The starting design was a nanobody modelled against the clostridial sporulation protein YqfC. It lay along a target strand, making contact through all three CDR loops and part of its framework.

Target sequence: MSWEPKKTAVSALGLPRDVILGDVLISFVGRSQVNVENYRSILIYTDTLIKLQARNCKVVIHGARLKIDYYTAEEMKITGQVGSLEFET

Starting nanobody: QVQLVESGGGLVQPGGSLRLSCAASGFTISGFLVNWYRQVPGQGLEWVTSINPDGRTNYADSVKGRFTVSRDNPKSTVSLQMNSLKPEDTGVYYCMALDVRSPGDYHWGQGTQVTVSS

Predicted structure:
């Protein structure tokens, strides 16, 4: 492995940007669906409140009949009646 | 009785190691996501790490590389190996088991004290 000046850059280890930065990505389908990527854990899961741990914040989703419909290590689909979404530190 | 109990806490010098255990009785841990939290004096509850039912793990940046979470589903336990401990790791450590298939289905432990001090 050769030494290069750019090896000290963020991409020196070959990691994807979202792994390095860990930014949570959130998308909506109206008020009926929220897709969340790059979460790290589920902190609260009830039918009215879902709280997720992200790298630098918590994502708090309030609503009714909330359900985690699909979930992998990197992606989550939440369905129900979404009332609000807020960030906590 | 349904119970989740932490153990393995204690006093350790900086740079030392501890292994915490989280044991479930009255239910099967195997279908649960397990979180570890810590309560640091003067601060709120902080998420530390999690392990999914399938064994995948995540860590807070502050502990990544030093802490390792694992699960032993036949023994209904989750363990937290803590290496290279620092004074800022001092706190009460709680495990929590959450069933992703069933909203509102949680089990909390009562906590175990970890003190990192010279």
């Amino acid at each position: 492995m050769s030494w290069e000046p750019k090896k000290t850059a963020v991409s020196a280890l070959g990691l994807p940007r979202d792994v390095i930065l860990g930014d949570v990505l959130i998308s909506f389908v109206g008020r009926s669906q929220v897709n969340v990527e790059n979460y790290r854990s589920i902190l609260i899961y009830t039918d009215t409140l879902i709280k997720l741990q992200a790298r630098n914040c918590k994502v708090v989703i309030h609503g009714a009949r909330l359900k985690i419909d699909y979930y992998t290590a990197e992606e989550m689909k939440i369905t129900g009646q979404v009332g609000s979404l807020e960030f906590e530190t | 009785q349904v119970q989740l109990v932490e153990s393995g806490g204690g006093l350790v010098q900086p740079g030392g190691s501890l292994r915490l255990s989280c044991a479930a009785s009255g239910f099967t841990i195997s279908g649960f996501l397990v979180n570890w939290y810590r309560q640091v004096p003067g601060q709120g509850l902080e998420w530390v790490t999690s392990i999914n039912p399938d064994g995948r793990t995540n860590y807070a940046d502050s502990v990544k590389g030093r802490f390792t979470v694992s699960r032993d589903n036949p023994k209904s336990t989750v363990s937290l190996q803590m290496n290279s401990l620092k004074p800022e790791d001092t706190g009460v450590y709680y495990c929590m088991a959450l069933d992703v298939r069933s909203p509102g289905d949680y089990h909390w432990g009562q906590g175990t004290q970890v003190t990192v001090s010279s």

Residues are numbered sequentially along each chain, not by an antibody scheme. The binder's CDR2 gathered around target R40, CDR1 met target S41 and I42, and framework residues Y37 and W47 covered target L43. CDR3 reached target Y45 and Y71. Nothing here was measured: the structures were predicted, and each effect reflects a model's assessment of the interface. The starting design was the first reference.

## Mutant 1

M96S and Y106E altered CDR3. M96 had grazed target L43, while Y106 had rested on target I44 and Y45 and hydrogen-bonded to the latter's backbone. Predicted affinity was far lower, and the binder could not be placed reliably. Replacing two largely hydrophobic side chains with polar ones may have weakened packing along the strand.

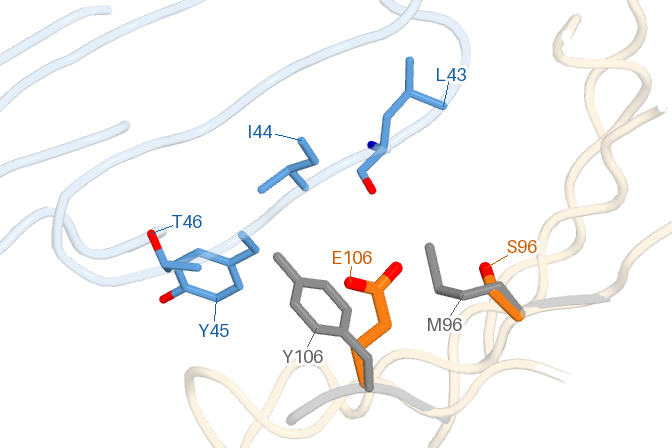
Y106E and M96S on the earlier pose near target L43, I44 and Y45, with old side chains gray, new ones orange and target residues blue. These views use one predicted model apiece and draw its polar contacts as dashes; the text counts only contacts that most of the models share.

## Mutant 2

S50T, N58L and Y59V changed three CDR2 residues that each hydrogen-bonded to target R40, with S50 also bonding to target S41. The predicted effect was strongly negative. T50 kept the bond to target S41, but L58 only packed against target R40 and V59 hardly reached it. Losing the hydrogen bonds to this arginine was the likely cost.

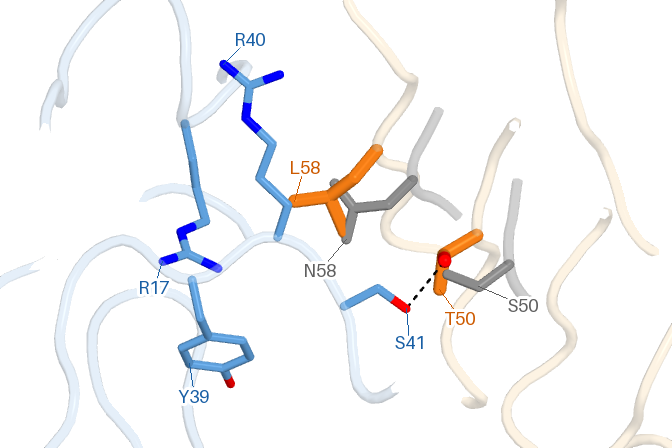
N58L and S50T beside target Y39, R40 and S41.

## Mutant 3

N35I, N52D and V100P spanned the three CDRs. N35 had hydrogen-bonded to target S41 and the I42 backbone, N52 had brushed target Y71 and A73, and V100 had packed against target I42, I68 and Y71. Predicted affinity came out much lower, with no dependable pose. Isoleucine cannot make asparagine's side-chain hydrogen bonds, which offers one explanation.

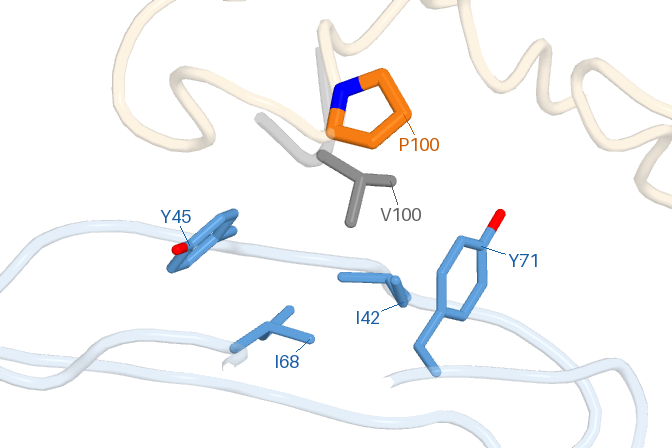
V100P on the earlier pose, among target I42, Y45, I68 and Y71.

## Mutant 4

N58K replaced a residue bonded to the backbone of target R40, and G104D replaced a CDR3 glycine paired backbone to backbone with target Y45. Together they had a large negative predicted effect. The pose was uncertain, but repulsion is plausible, since lysine would lie near target R40 and aspartate near target D47.

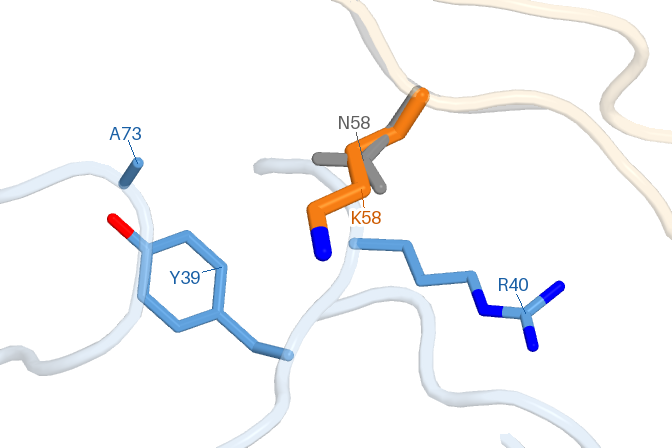
N58K on the earlier pose, near target Y39, R40 and A73.

## Mutant 5

N52F was paired with V100P. N52 had only skimmed target Y71 and A73, whereas V100 had sat against target I42, I68 and Y71. Predicted affinity was higher, and this mutant became the reference.

F52 packed against target Y39, R40 and Y71, and P100 retained contact with target Y71. The phenyl ring probably covered surface that asparagine had left exposed, while proline may have stiffened CDR3, though their contributions were not separated. V100P had also appeared in mutant 3, a reminder that a combination's outcome cannot be assigned to each member.

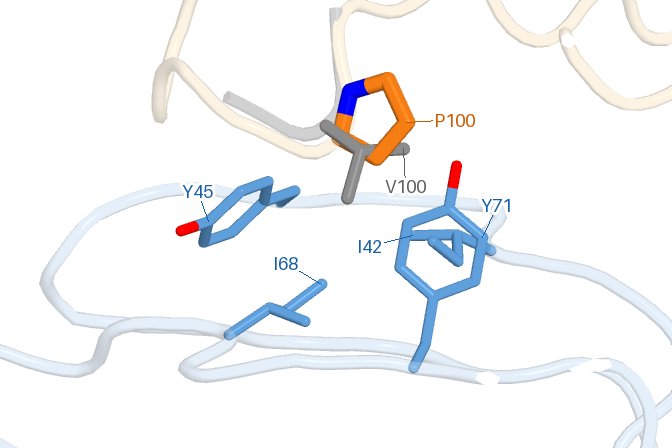
V100P with target I42, Y45, I68 and Y71.

## Mutant 6

In CDR3, L98F enlarged a side chain lying on target I42 and Y45, and G104N added one at the backbone pairing with target Y45. The result was far lower predicted affinity. F98 kept the same partners, and N104 kept the pairing while adding contact with target T46 and a bond to the target D47 backbone. These contacts do not explain the loss.

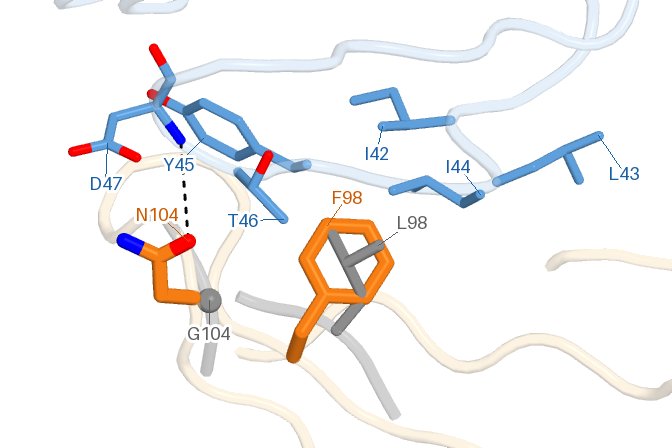
L98F and G104N along target I42 through D47.

## Mutant 7

F52M, L98P and S102K came together. F52 had covered target Y39, R40 and Y71, L98 had met target I42 and Y45, and S102 had grazed target Y45. The predicted effect was sharply negative, and no clear binding mode emerged. Removing the ring may have cost packing, and proline at 98 may have distorted CDR3.

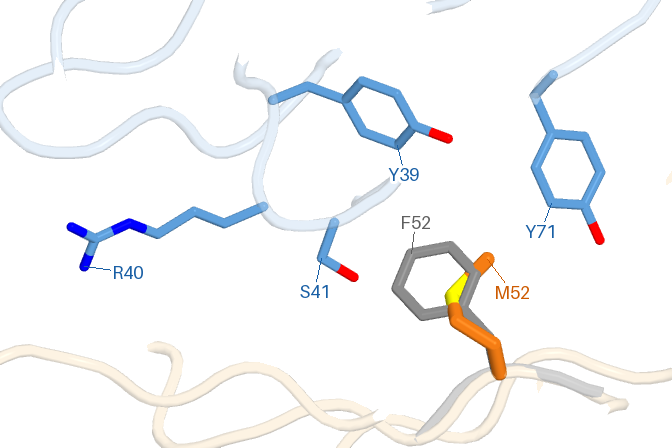
F52M on the earlier pose, facing target Y39, R40 and Y71.

## Mutant 8

The changes were D54G, N58Y and D99N. D54 had no consistent partner, N58 had packed against target R40 and bonded to its backbone, and D99 had lightly touched target Y45. The predicted effect was positive, so all three joined N52F and V100P in a new reference.

Y58 lay against target R40 and hydrogen-bonded to the backbone of target A73. Nearby, F52 gained contact with target A73, R56 formed a salt bridge with target E74, and S50 switched its bond from target S41 to the target R40 backbone. Tyrosine's ring and hydroxyl may have let CDR2 bridge the strand and adjacent loop, although removing two negative charges could also have helped.

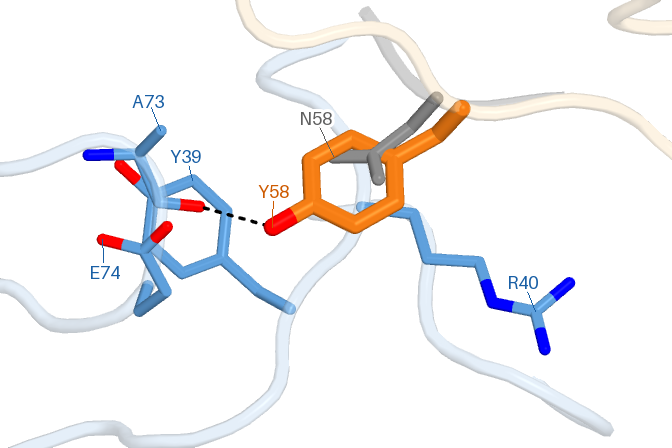
N58Y amid target Y39, R40, A73 and E74.

## Mutant 9

R56H, P100F and P103Y introduced aromatic rings. R56 had engaged target A73 and E74, P100 target I42 and Y71, and P103 target Y45 and T46. Predicted affinity was much lower. H56 lost the salt bridge, F100 lost target I42, and binder Y59 lost its bond to target R40. These losses apparently outweighed gains such as Y103 reaching target D47.

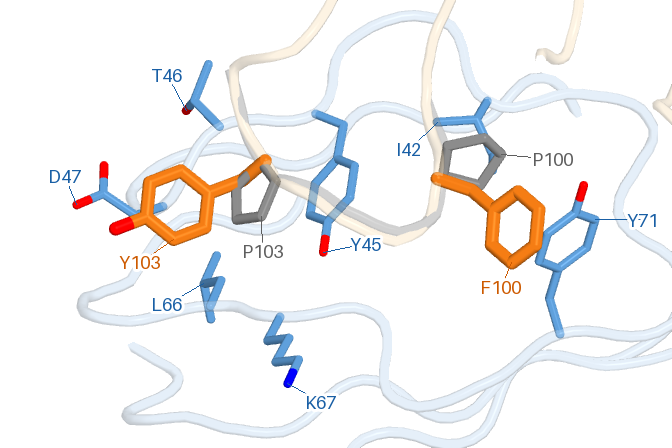
P103Y and P100F near target I42, Y45, T46, D47 and Y71.

## Mutant 10

N99V and P100L altered neighbours in CDR3, the first brushing target Y45 and the second resting on target I42 and Y71. The pair gave far lower predicted affinity and no trustworthy pose. Both new residues are hydrophobic, so loop shape may have mattered more than added nonpolar surface.

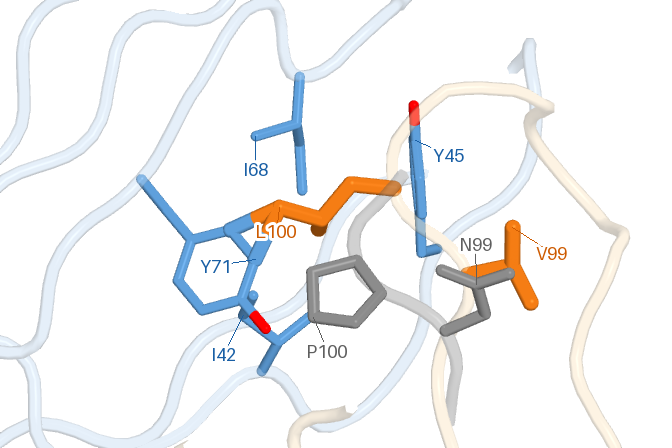
P100L and N99V with target I42, Y45, I68 and Y71.

## Mutant 11

S50E and Y58R replaced residues bonded to the backbones of target R40 and A73, respectively. A strongly negative predicted effect followed, with the binder's placement unresolved. Glutamate may have been too large for serine's space, and arginine lacked the ring that had lain against target R40.

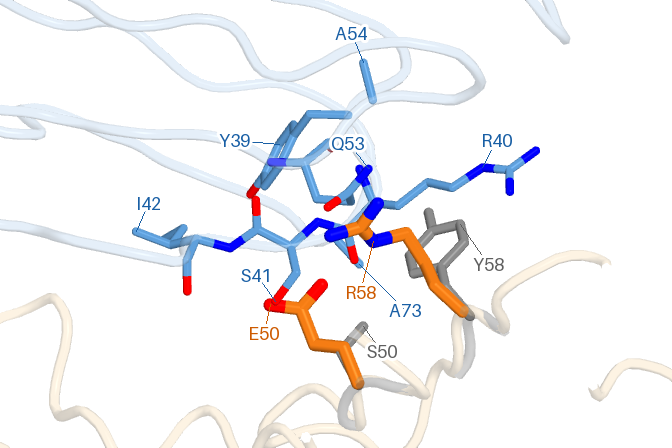
Y58R and S50E on the earlier pose, near target R40, S41 and A73.

## Mutant 12

S50V was combined with S102P and P103K. S50 had bonded to the target R40 backbone, S102 had skimmed target Y45, and P103 had covered target Y45 and T46. Predicted affinity ended up far lower. No reliable pose showed why, but losing the hydroxyl at 50 or shifting the proline along CDR3 could have contributed.

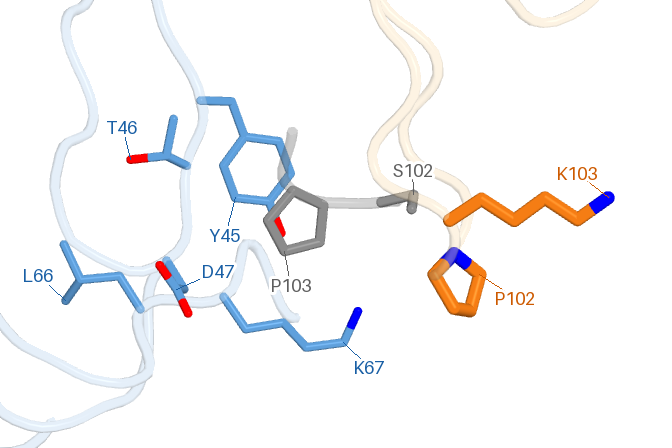
P103K and S102P on the earlier pose, beside target Y45, T46 and D47.

## Mutant 13

Y58K, P100V and G104D affected three sites: Y58 against target R40 and A73, P100 against target I42 and Y71, and G104 against target Y45. The predicted effect was large and negative, and the pose was unsettled. The charge conflicts proposed for mutant 4 could apply again.

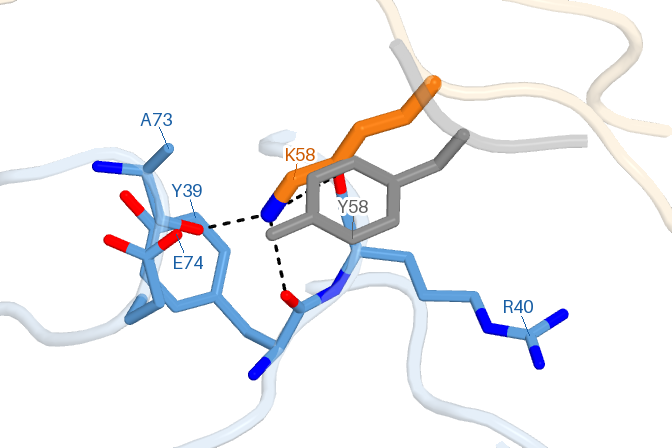
Y58K with target Y39, R40, A73 and E74.

## Mutant 14

Y58R and G104D put charges where tyrosine had spanned target R40 and A73 and glycine had paired with target Y45. Predicted affinity was again much lower. R58 kept both partners and added a salt bridge with target E74. D104 kept the backbone pairing but sat close to target D47, while binder S50 and Y59 lost their bonds to target R40. Repulsion and lost bonds probably outweighed the new salt bridge.

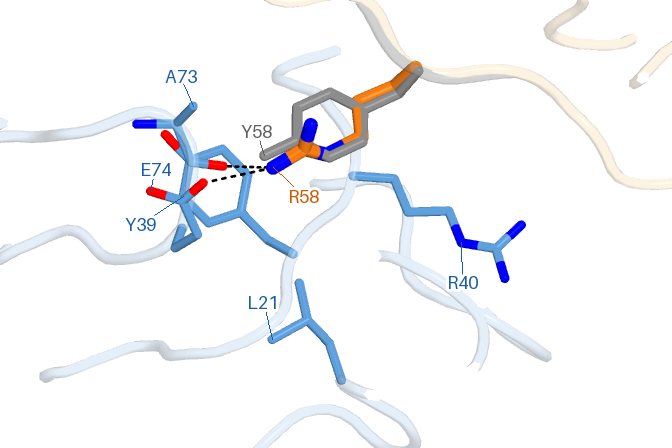
Y58R near target R40, A73 and E74, with the old binder laid onto the new pose.

## Mutant 15

Y58R returned with R101K and G104Y. Y58 had contacted target R40 and A73, R101 had grazed target Y45, K67 and Y71, and G104 had bonded to target Y45. The predicted effect was heavily negative, leaving no credible pose. Losing the ring at 58 or glycine's backbone freedom at 104 may have been responsible.

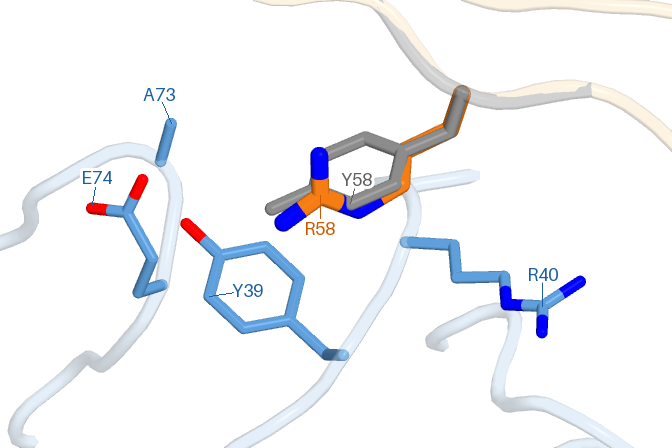
Y58R on the earlier pose, among target Y39, R40, A73 and E74.

## Mutant 16

Y58K and P100V were joined by L98I. Y58 had met target R40 and A73, P100 target I42 and Y71, and L98 target I42, I44 and Y45. Predicted affinity was far lower, and the binder had no well-defined placement. Lysine near target R40 was again a suspect, alongside altered CDR3 packing.

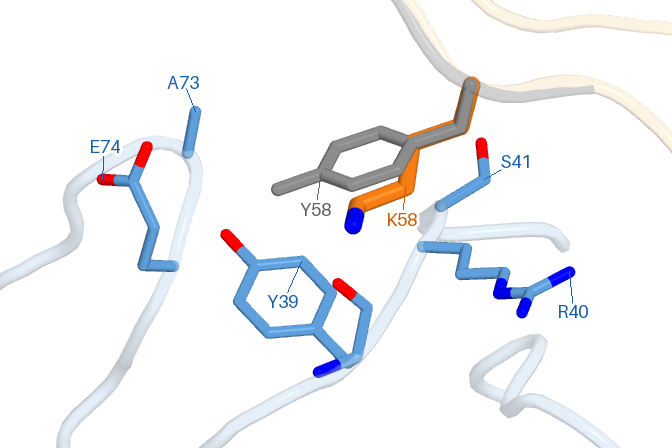
Y58K on the earlier pose, near target R40, S41, A73 and E74.

## What the predictions favor

Mutant 8 was the best design, carrying N52F, D54G, N58Y, D99N and V100P. Its interface was modelled with confidence, and its predicted affinity was far higher than the starting design's.

Final nanobody: QVQLVESGGGLVQPGGSLRLSCAASGFTISGFLVNWYRQVPGQGLEWVTSIFPGGRTYYADSVKGRFTVSRDNPKSTVSLQMNSLKPEDTGVYYCMALNPRSPGDYHWGQGTQVTVSS

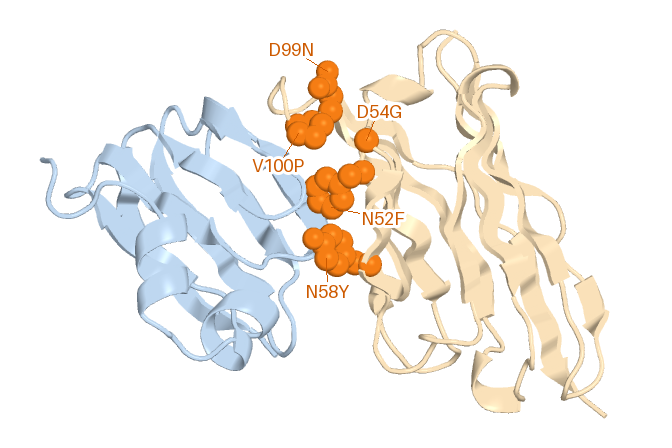
The final complex, with the target pale blue, the binder pale orange and side chains that differ from the start as orange spheres.

Because every mutant combined changes, preferences at single positions remain inferences. Around target R40, Y71 and A73, the predictions favored aromatic residues at binder positions 52 and 58, supported by a small hydroxyl side chain at 50 and an arginine at 56 reaching target E74. Along target S41 to T46, they favored keeping the binder's hydrogen-bonding N35, aliphatic L98, compact P100 and P103, and backbone-paired G104. Binder L33, Y37 and W47 supplied further packing and D61 a salt bridge to target R40, but none was varied.

The predictions disfavored combinations that put a positive charge at 58, enlarged 50, replaced leucine at 98, or gave 104 a side chain, including an acidic one near target D47.